The starting design is a nanobody that sits against a RelE family toxin from a type II toxin-antitoxin system of an uncultured Campylobacter species. Structures and effects on binding are computational throughout, judged from predicted complexes rather than measured.

Target: MRWRTEYNEQVLKELARLDKVDAKMILSSIQEFADRFSPEYEKSLMASGKIKKLKSKRNLYRLRFRVFRVIYCKENEQLKILVIRIGHRKDVYENL

Starting nanobody: EVQLVESGGGLVQAGGSLRLSCVASGIMDDNRLMAWYRQPPGNERDWVATIISRSTAIADSVKGRFTVSRDNAKNTLYLQMNSLEPEDTATYYCWDAEYDIWGQGTLVTVSS

Predicted starting complex, target first:
Amino acid sequence: MRWRTEYNEQVLKELARLDKVDAKMILSSIQEFADRFSPEYEKSLMASGKIKKLKSKRNLYRLRFRVFRVIYCKENEQLKILVIRIGHRKDVYENL
Amino acid sequence: EVQLVESGGGLVQAGGSLRLSCVASGIMDDNRLMAWYRQPPGNERDWVATIISRSTAIADSVKGRFTVSRDNAKNTLYLQMNSLEPEDTATYYCWDAEYDIWGQGTLVTVSS
């Protein structure tokens, strides 16, 4: 079962400001994750430390890629991409 | 070879509406990010709108007036432009992120 991916408007605005190579790499990485997504796959990535459930009022998850991080939530078998941050930014959680 | 062709531009009076179309020669699906940009006379190309899957973003300068949509069966991206202002005068381009290609553009002129 493949989960659909939706993007928060601010994420699309941020992608529009990046150069095309970086935007394409980020989009491709997120789509690859979504194509493989299952509760079992998510659980395995949590065990390895690539996904962490965040302490917040919402059911938010942080997914680490090599050069960026994504904050997502899950609703009705959809992955909603809420935040993208490039590099190591500790304030990613403060803006949720 | 993948090509993008814009159409629907023209001369319109302020307050009017236009719908731009961008026909892609390749297969269009939900996973392709497509966007509209515009280049006002003598200025740089500015981002207007983005669509991927059901998700959209609209530049603040045109939010509430412009809407982006697409019809994958027709391989066509649309930009609906309402309440047009003279400042919206520009050549409008569509862009396909997968192939990093642009259309040739369609001119929109908004007269006062």

Numbering is sequential along each chain. The binder's CDR2 lies against the target strand from R4 to Y7 and the helix residues E9 and L12. Framework residues D60 and K63 form salt bridges with target K13 and E9, and W47 covers target K13 and A16. Binder W95 and W102 flank target K20, while CDR1 reaches target L27 and Q31. This design is the first incumbent, the best so far, against which each mutant is compared.

The first mutant combines S55->N, T56->I and I58->Y in CDR2. S55 hydrogen-bonds to the backbone of target Y7, while the other two only graze the helix. The mutant ranks far lower. It has no reliable placement, perhaps because asparagine fits poorly against the strand.

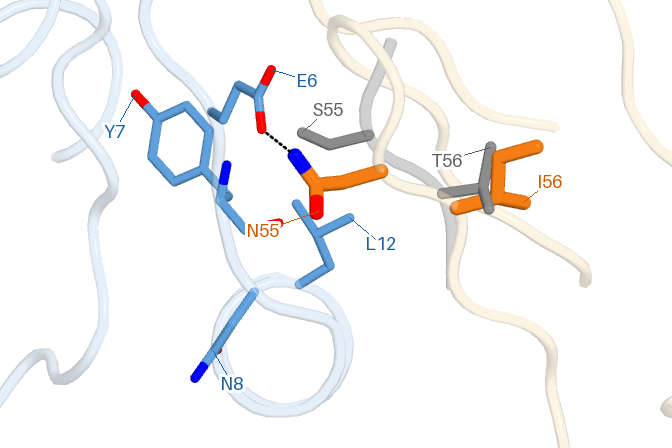
S55->N and T56->I near target E6, Y7, N8 and L12, with old side chains gray, new ones orange and target residues blue. Dashes in these pictures mark polar contacts in a single prediction; the text follows the consensus of the predictions, so the two can differ.

L33->Y, S55->R and W95->M alter the residues resting on target L27, Y7 and K20, respectively. Together they are predicted to diminish binding sharply. No credible complex emerges; crowding by arginine at the strand is one possible cause.

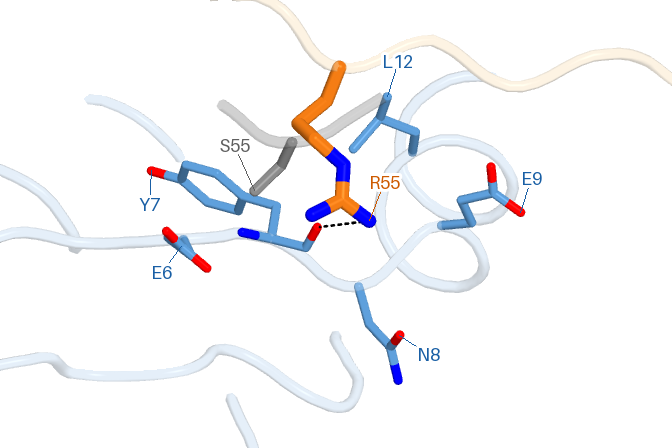
S55->R near target E6 through E9 and L12.

Next come R54->Q, A57->Y and W95->R. R54 lies against the like-charged target R4, A57 against target E9 and L12, and W95 against target K20. This mutant is far inferior by the score, and its placement is uncertain. Tyrosine may overfill the alanine's space, and arginine could repel K20.

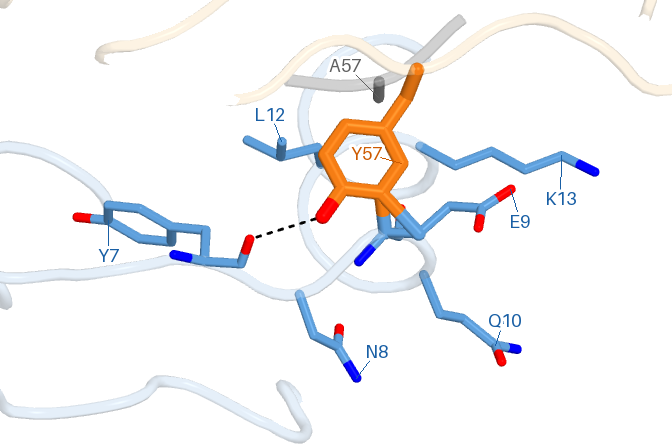
A57->Y near target Y7 through Q10, L12 and K13.

In CDR3, E98->K and D100->N remove two acids, the first bonded through its backbone to target K24, the second skimming target K20. The pair is predicted to boost binding and is carried forward. Both new residues touch the target only lightly, and the K24 bond disappears. The contacts do not explain the gain, which is unexpected beside target lysines.

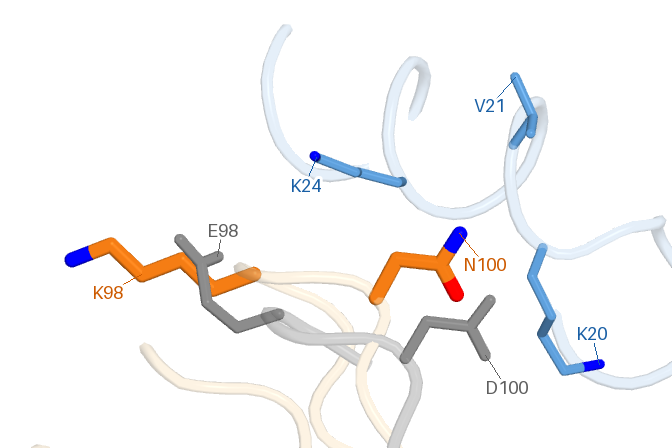
E98->K and D100->N near target K20, V21 and K24.

A57->F enlarges a residue resting on target L12, while A97->G and K98->N alter CDR3 residues that brush target K24. The mutant is predicted to bind far more weakly. With no dependable pose, the cause is uncertain, but an aromatic ring at 57 may again be too large.

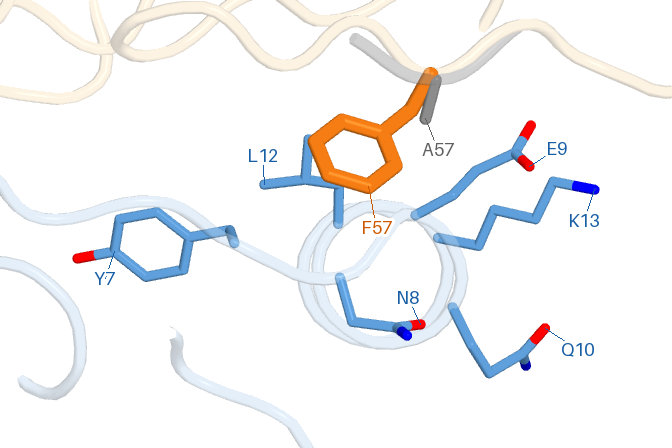
A57->F, overlaid on the incumbent's pose, near target Y7 through Q10, L12 and K13.

N31->R changes a CDR1 residue lying against target Q31, and is joined by the peripheral T56->I and I58->Y. This combination ranks higher and becomes the incumbent. R31 hydrogen-bonds to Q31 and forms a salt bridge with target D35, plausibly offsetting its closeness to target R2. I56 and Y58 remain marginal, and their acceptance here points to S55->N as the first mutant's likely problem.

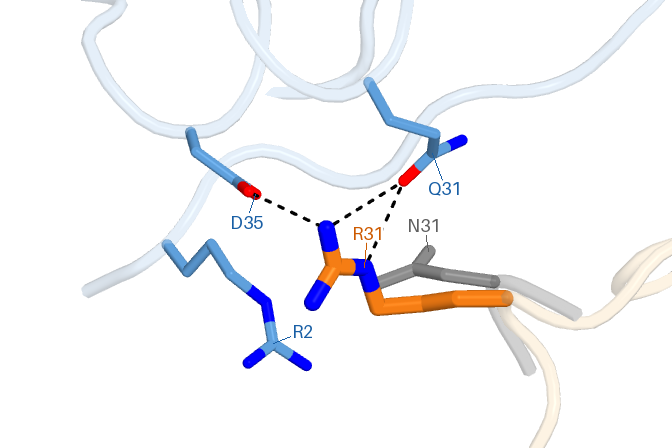
N31->R near target R2, Q31 and D35.

In this incumbent, binder R54 bonds to target E6 and Q78, and S55 to target E6 and Y7. With R54->T and S55->D, the rank is about the same, and the incumbent stays. T54 loses steady contact, but D55 keeps the bond to the Y7 backbone, which may matter more than the arginine's salt bridge to E6.

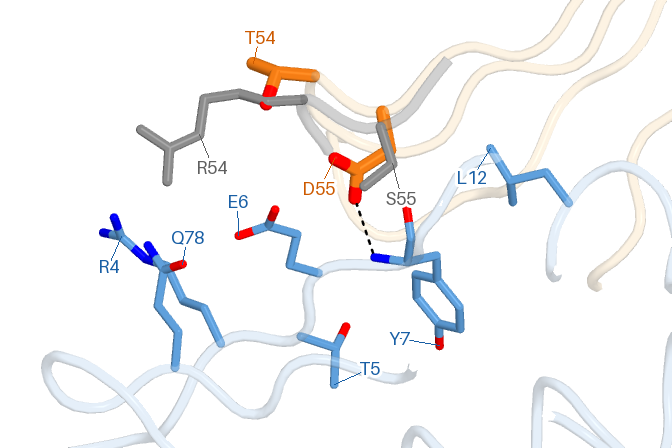
R54->T and S55->D near target R4 through Y7, L12 and Q78.

D29->I, in CDR1, changes a residue without lasting target contact, while S53->N and R54->S change two that bond to target E6. The result is far inferior by the score. No trustworthy pose is found, so contacts offer no explanation; losing D29 might disturb the loop's shape.

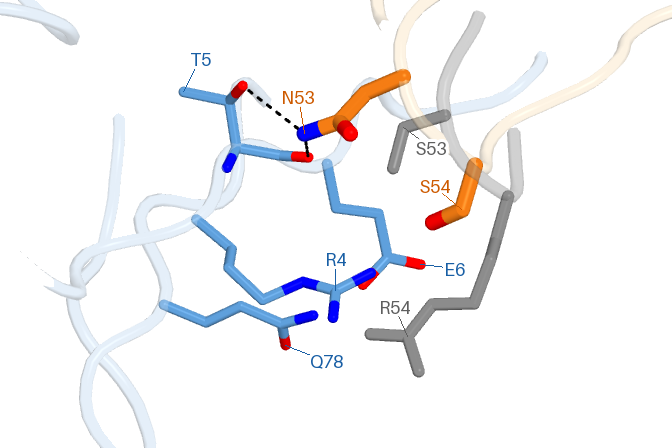
S53->N and R54->S near target R4, T5, E6 and Q78.

R31->Q, S53->Y and A57->Y replace the binder's partners for target D35, E6 and L12, respectively. Predicted binding is greatly diminished. The nanobody finds no settled position, consistent with two bulky rings crowding the CDR2 face.

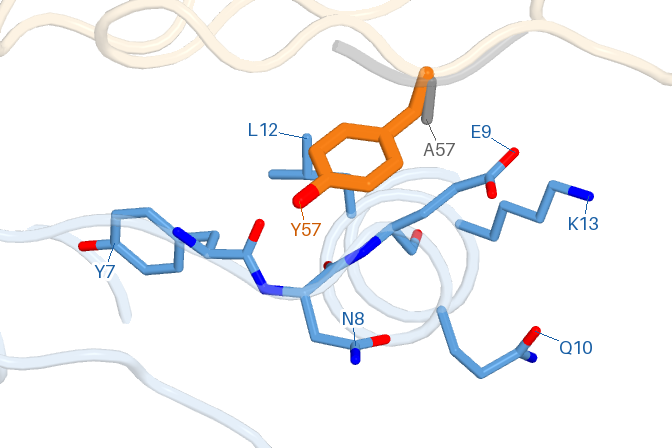
A57->Y, overlaid on the incumbent's pose, near target Y7 through Q10, L12 and K13.

S53->N and R54->S return at the positions facing target E6, now with Y99->F, which grazes target K24. The mutant is superior by the score, and all three replacements are kept. N53 lies against target R4 and bonds to the backbone and side chain of target T5, while S54 bonds to E6. F99 remains peripheral. Short polar side chains appear to suit the strand, making D29->I the likely culprit when this pair appeared earlier.

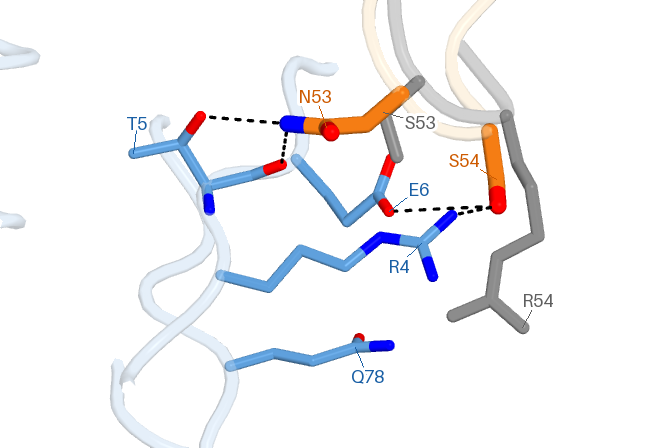
S53->N and R54->S near target R4, T5, E6 and Q78.

R31->N and F99->Y restore the starting residues near target D35 and K24, alongside M34->L, which has no steady target contact. Predicted binding is essentially unchanged, so the incumbent stands. N31 still rests on target Q31, and binder N53 gains a bond to target R4. The D35 salt bridge therefore seems dispensable here.

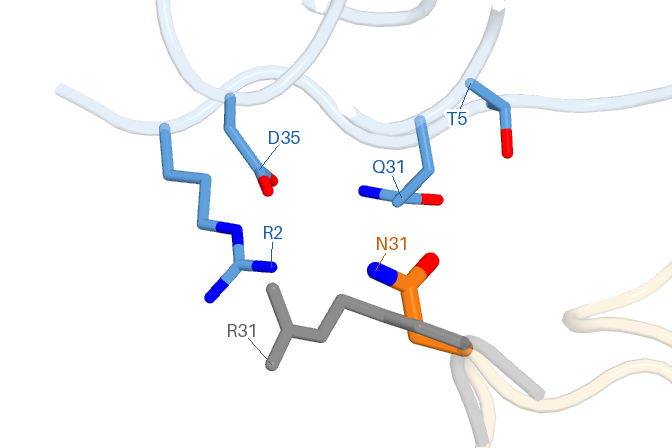
R31->N near target R2, T5, Q31 and D35.

I52->V trims a side chain lying on target Y7, and K98->N changes one skimming target K24. The mutant ranks level with the incumbent and is not adopted. Valine preserves the Y7 contact, suggesting that a smaller hydrophobic group suffices. N98 bonds to target Q31 without evident benefit.

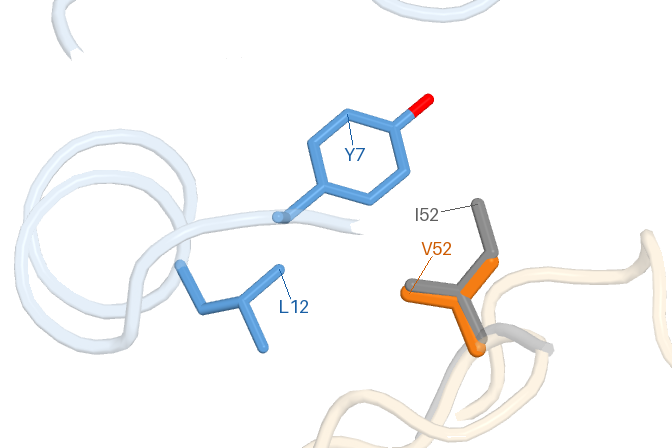
I52->V near target Y7 and L12.

N53->E and S54->R replace the residues bonded to target T5 and E6. This pair is predicted to bind more weakly. E53 keeps a bond to T5 but loses the one to its backbone, R54 approaches the like-charged target R4, and binder S55 releases E6. The longer side chains probably loosen the strand pairing.

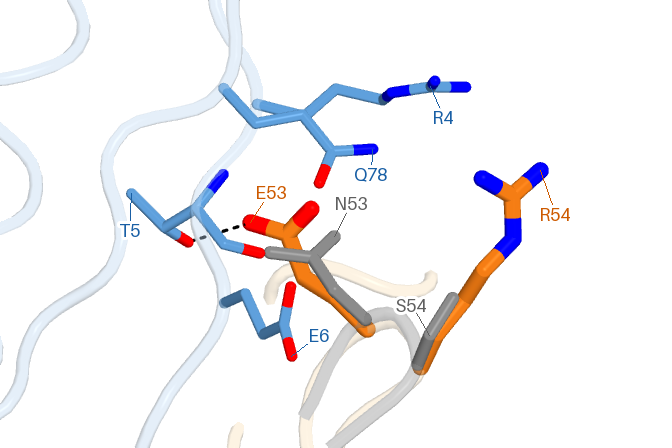
N53->E and S54->R near target R4, T5, E6 and Q78.

S54->H changes a partner of target E6, and W95->D removes a ring lying against target K20. The mutant ranks lower. H54 keeps the E6 bonds, and D95 forms a salt bridge with K20, but framework Y37 loses its hold on target A16 and K20. Aromatic cover of this lysine seems more valuable than charge pairing.

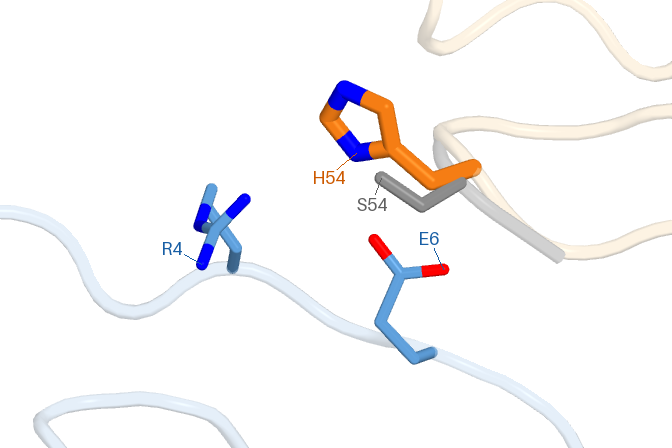
S54->H near target R4 and E6.

T50->D, S55->N and Y58->M affect, respectively, a contact with target L12, bonds to target E6 and Y7, and a light touch on target E9 and K13. They are predicted to diminish binding severely. No reliable complex forms in the model. Burying an acid against leucine is probably costly, and asparagine at 55 is again suspect.

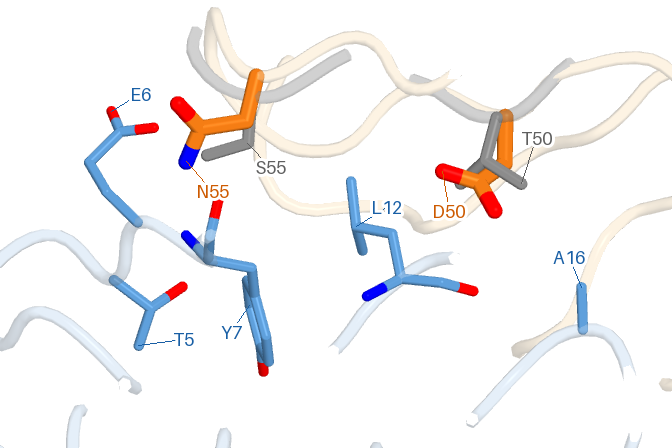
T50->D and S55->N, overlaid on the incumbent's pose, near target T5, E6, Y7, L12 and A16.

L33->Q, T50->S and N53->H alter contacts with target L27, L12 and T5, respectively. The mutant is far inferior by the score. The nanobody shifts, bringing Q33 to target Y7 and H53 to L12, and binder S54 loses target E6. Weakening the hydrophobic contacts and the strand pairing together may let it slip.

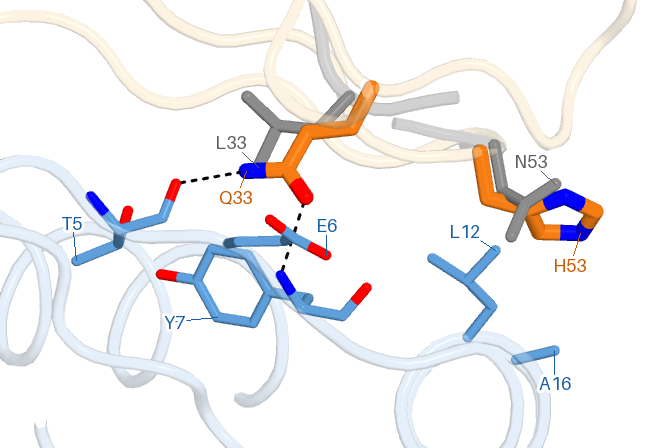
L33->Q and N53->H near target T5, E6, Y7, L12 and A16, with the incumbent overlaid on the mutant's pose.

Another mutant carries L33->F at target L27, N53->K at target R4 and T5, and F99->L near target K24. It ranks much lower. F33 reaches target L12 and L15 as well as L27, but K53 only brushes the strand, and bonds from binder S54 and S55 to target E6 are lost. Extra hydrophobic contact apparently cannot compensate, and lysine may be repelled by R4.

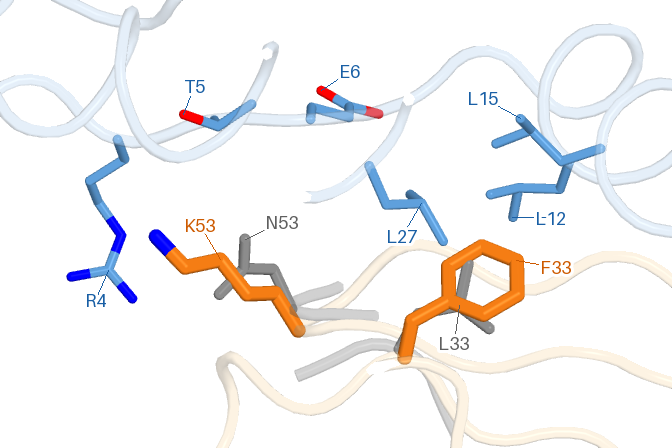
L33->F and N53->K near target R4, T5, E6, L12, L15 and L27.

R31->N, S54->G and K98->P replace residues at target D35, E6 and K24, respectively. Much weaker binding is predicted. N31 and P98 make only faint contact, G54 has no steady partner, and binder S55 also loses E6. Because R31->N was tolerated earlier, a flexible glycine in CDR2 or a rigid proline in CDR3 is the likelier cause.

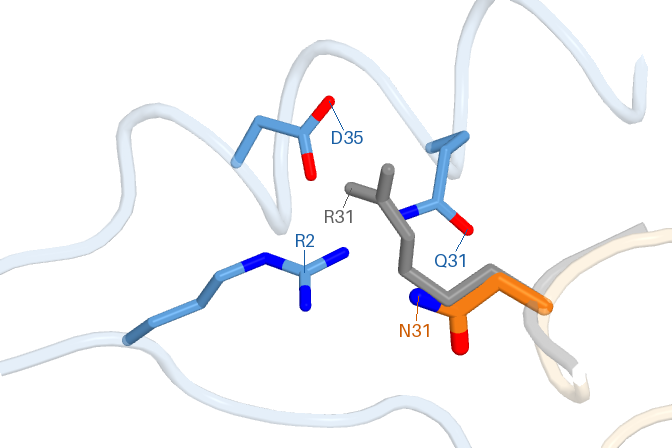
R31->N near target R2, Q31 and D35.

R31->Y, S54->Q and S55->I change the partner of target D35 and both serines bonded to target E6. This mutant ranks far below the incumbent. Its placement is unresolved, possibly because isoleucine cannot supply a side-chain hydrogen bond to the strand.

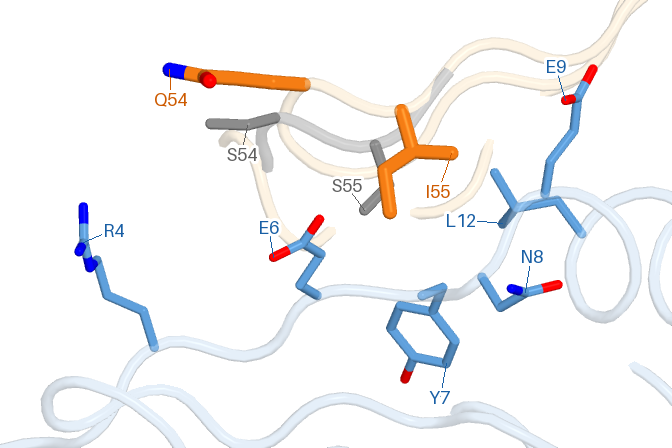
S54->Q and S55->I near target R4, E6 through E9 and L12.

The best design overall carries N31->R, S53->N, R54->S, T56->I, I58->Y, E98->K, Y99->F and D100->N. It ranks far higher than the start, and its interface is predicted with confidence.

Final nanobody: EVQLVESGGGLVQAGGSLRLSCVASGIMDDRRLMAWYRQPPGNERDWVATIINSSIAYADSVKGRFTVSRDNAKNTLYLQMNSLEPEDTATYYCWDAKFNIWGQGTLVTVSS

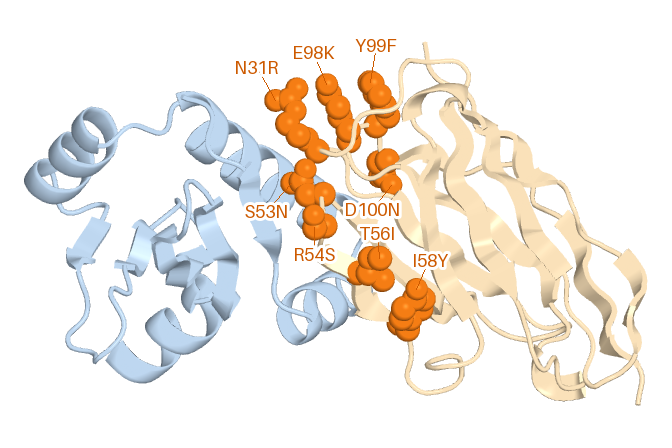
The final complex, with the target pale blue, the binder pale orange and side chains that differ from the start as orange spheres.

The predictions favor a CDR2 that hydrogen-bonds along target T5 to Y7 through short polar residues: asparagine at 53, serine at 54, and serine or possibly aspartate at 55. Beside these, they favor compact contacts from binder L33, T50, A57 and isoleucine or valine at 52 with target L27, L12 and Y7. Binder Y37, W95 and W102 surround target K20, and W47, D60 and K63 engage the helix from target E9 to A16. Position 31 accepts arginine or asparagine, and CDR3 fares better without the acids at 98 and 100. Since replacements were always tested together, the cautions are inferences: avoid aromatic rings at 57, asparagine or larger residues at 55, long charged side chains at 53, an acid at 50, and the loss of W95 or D29.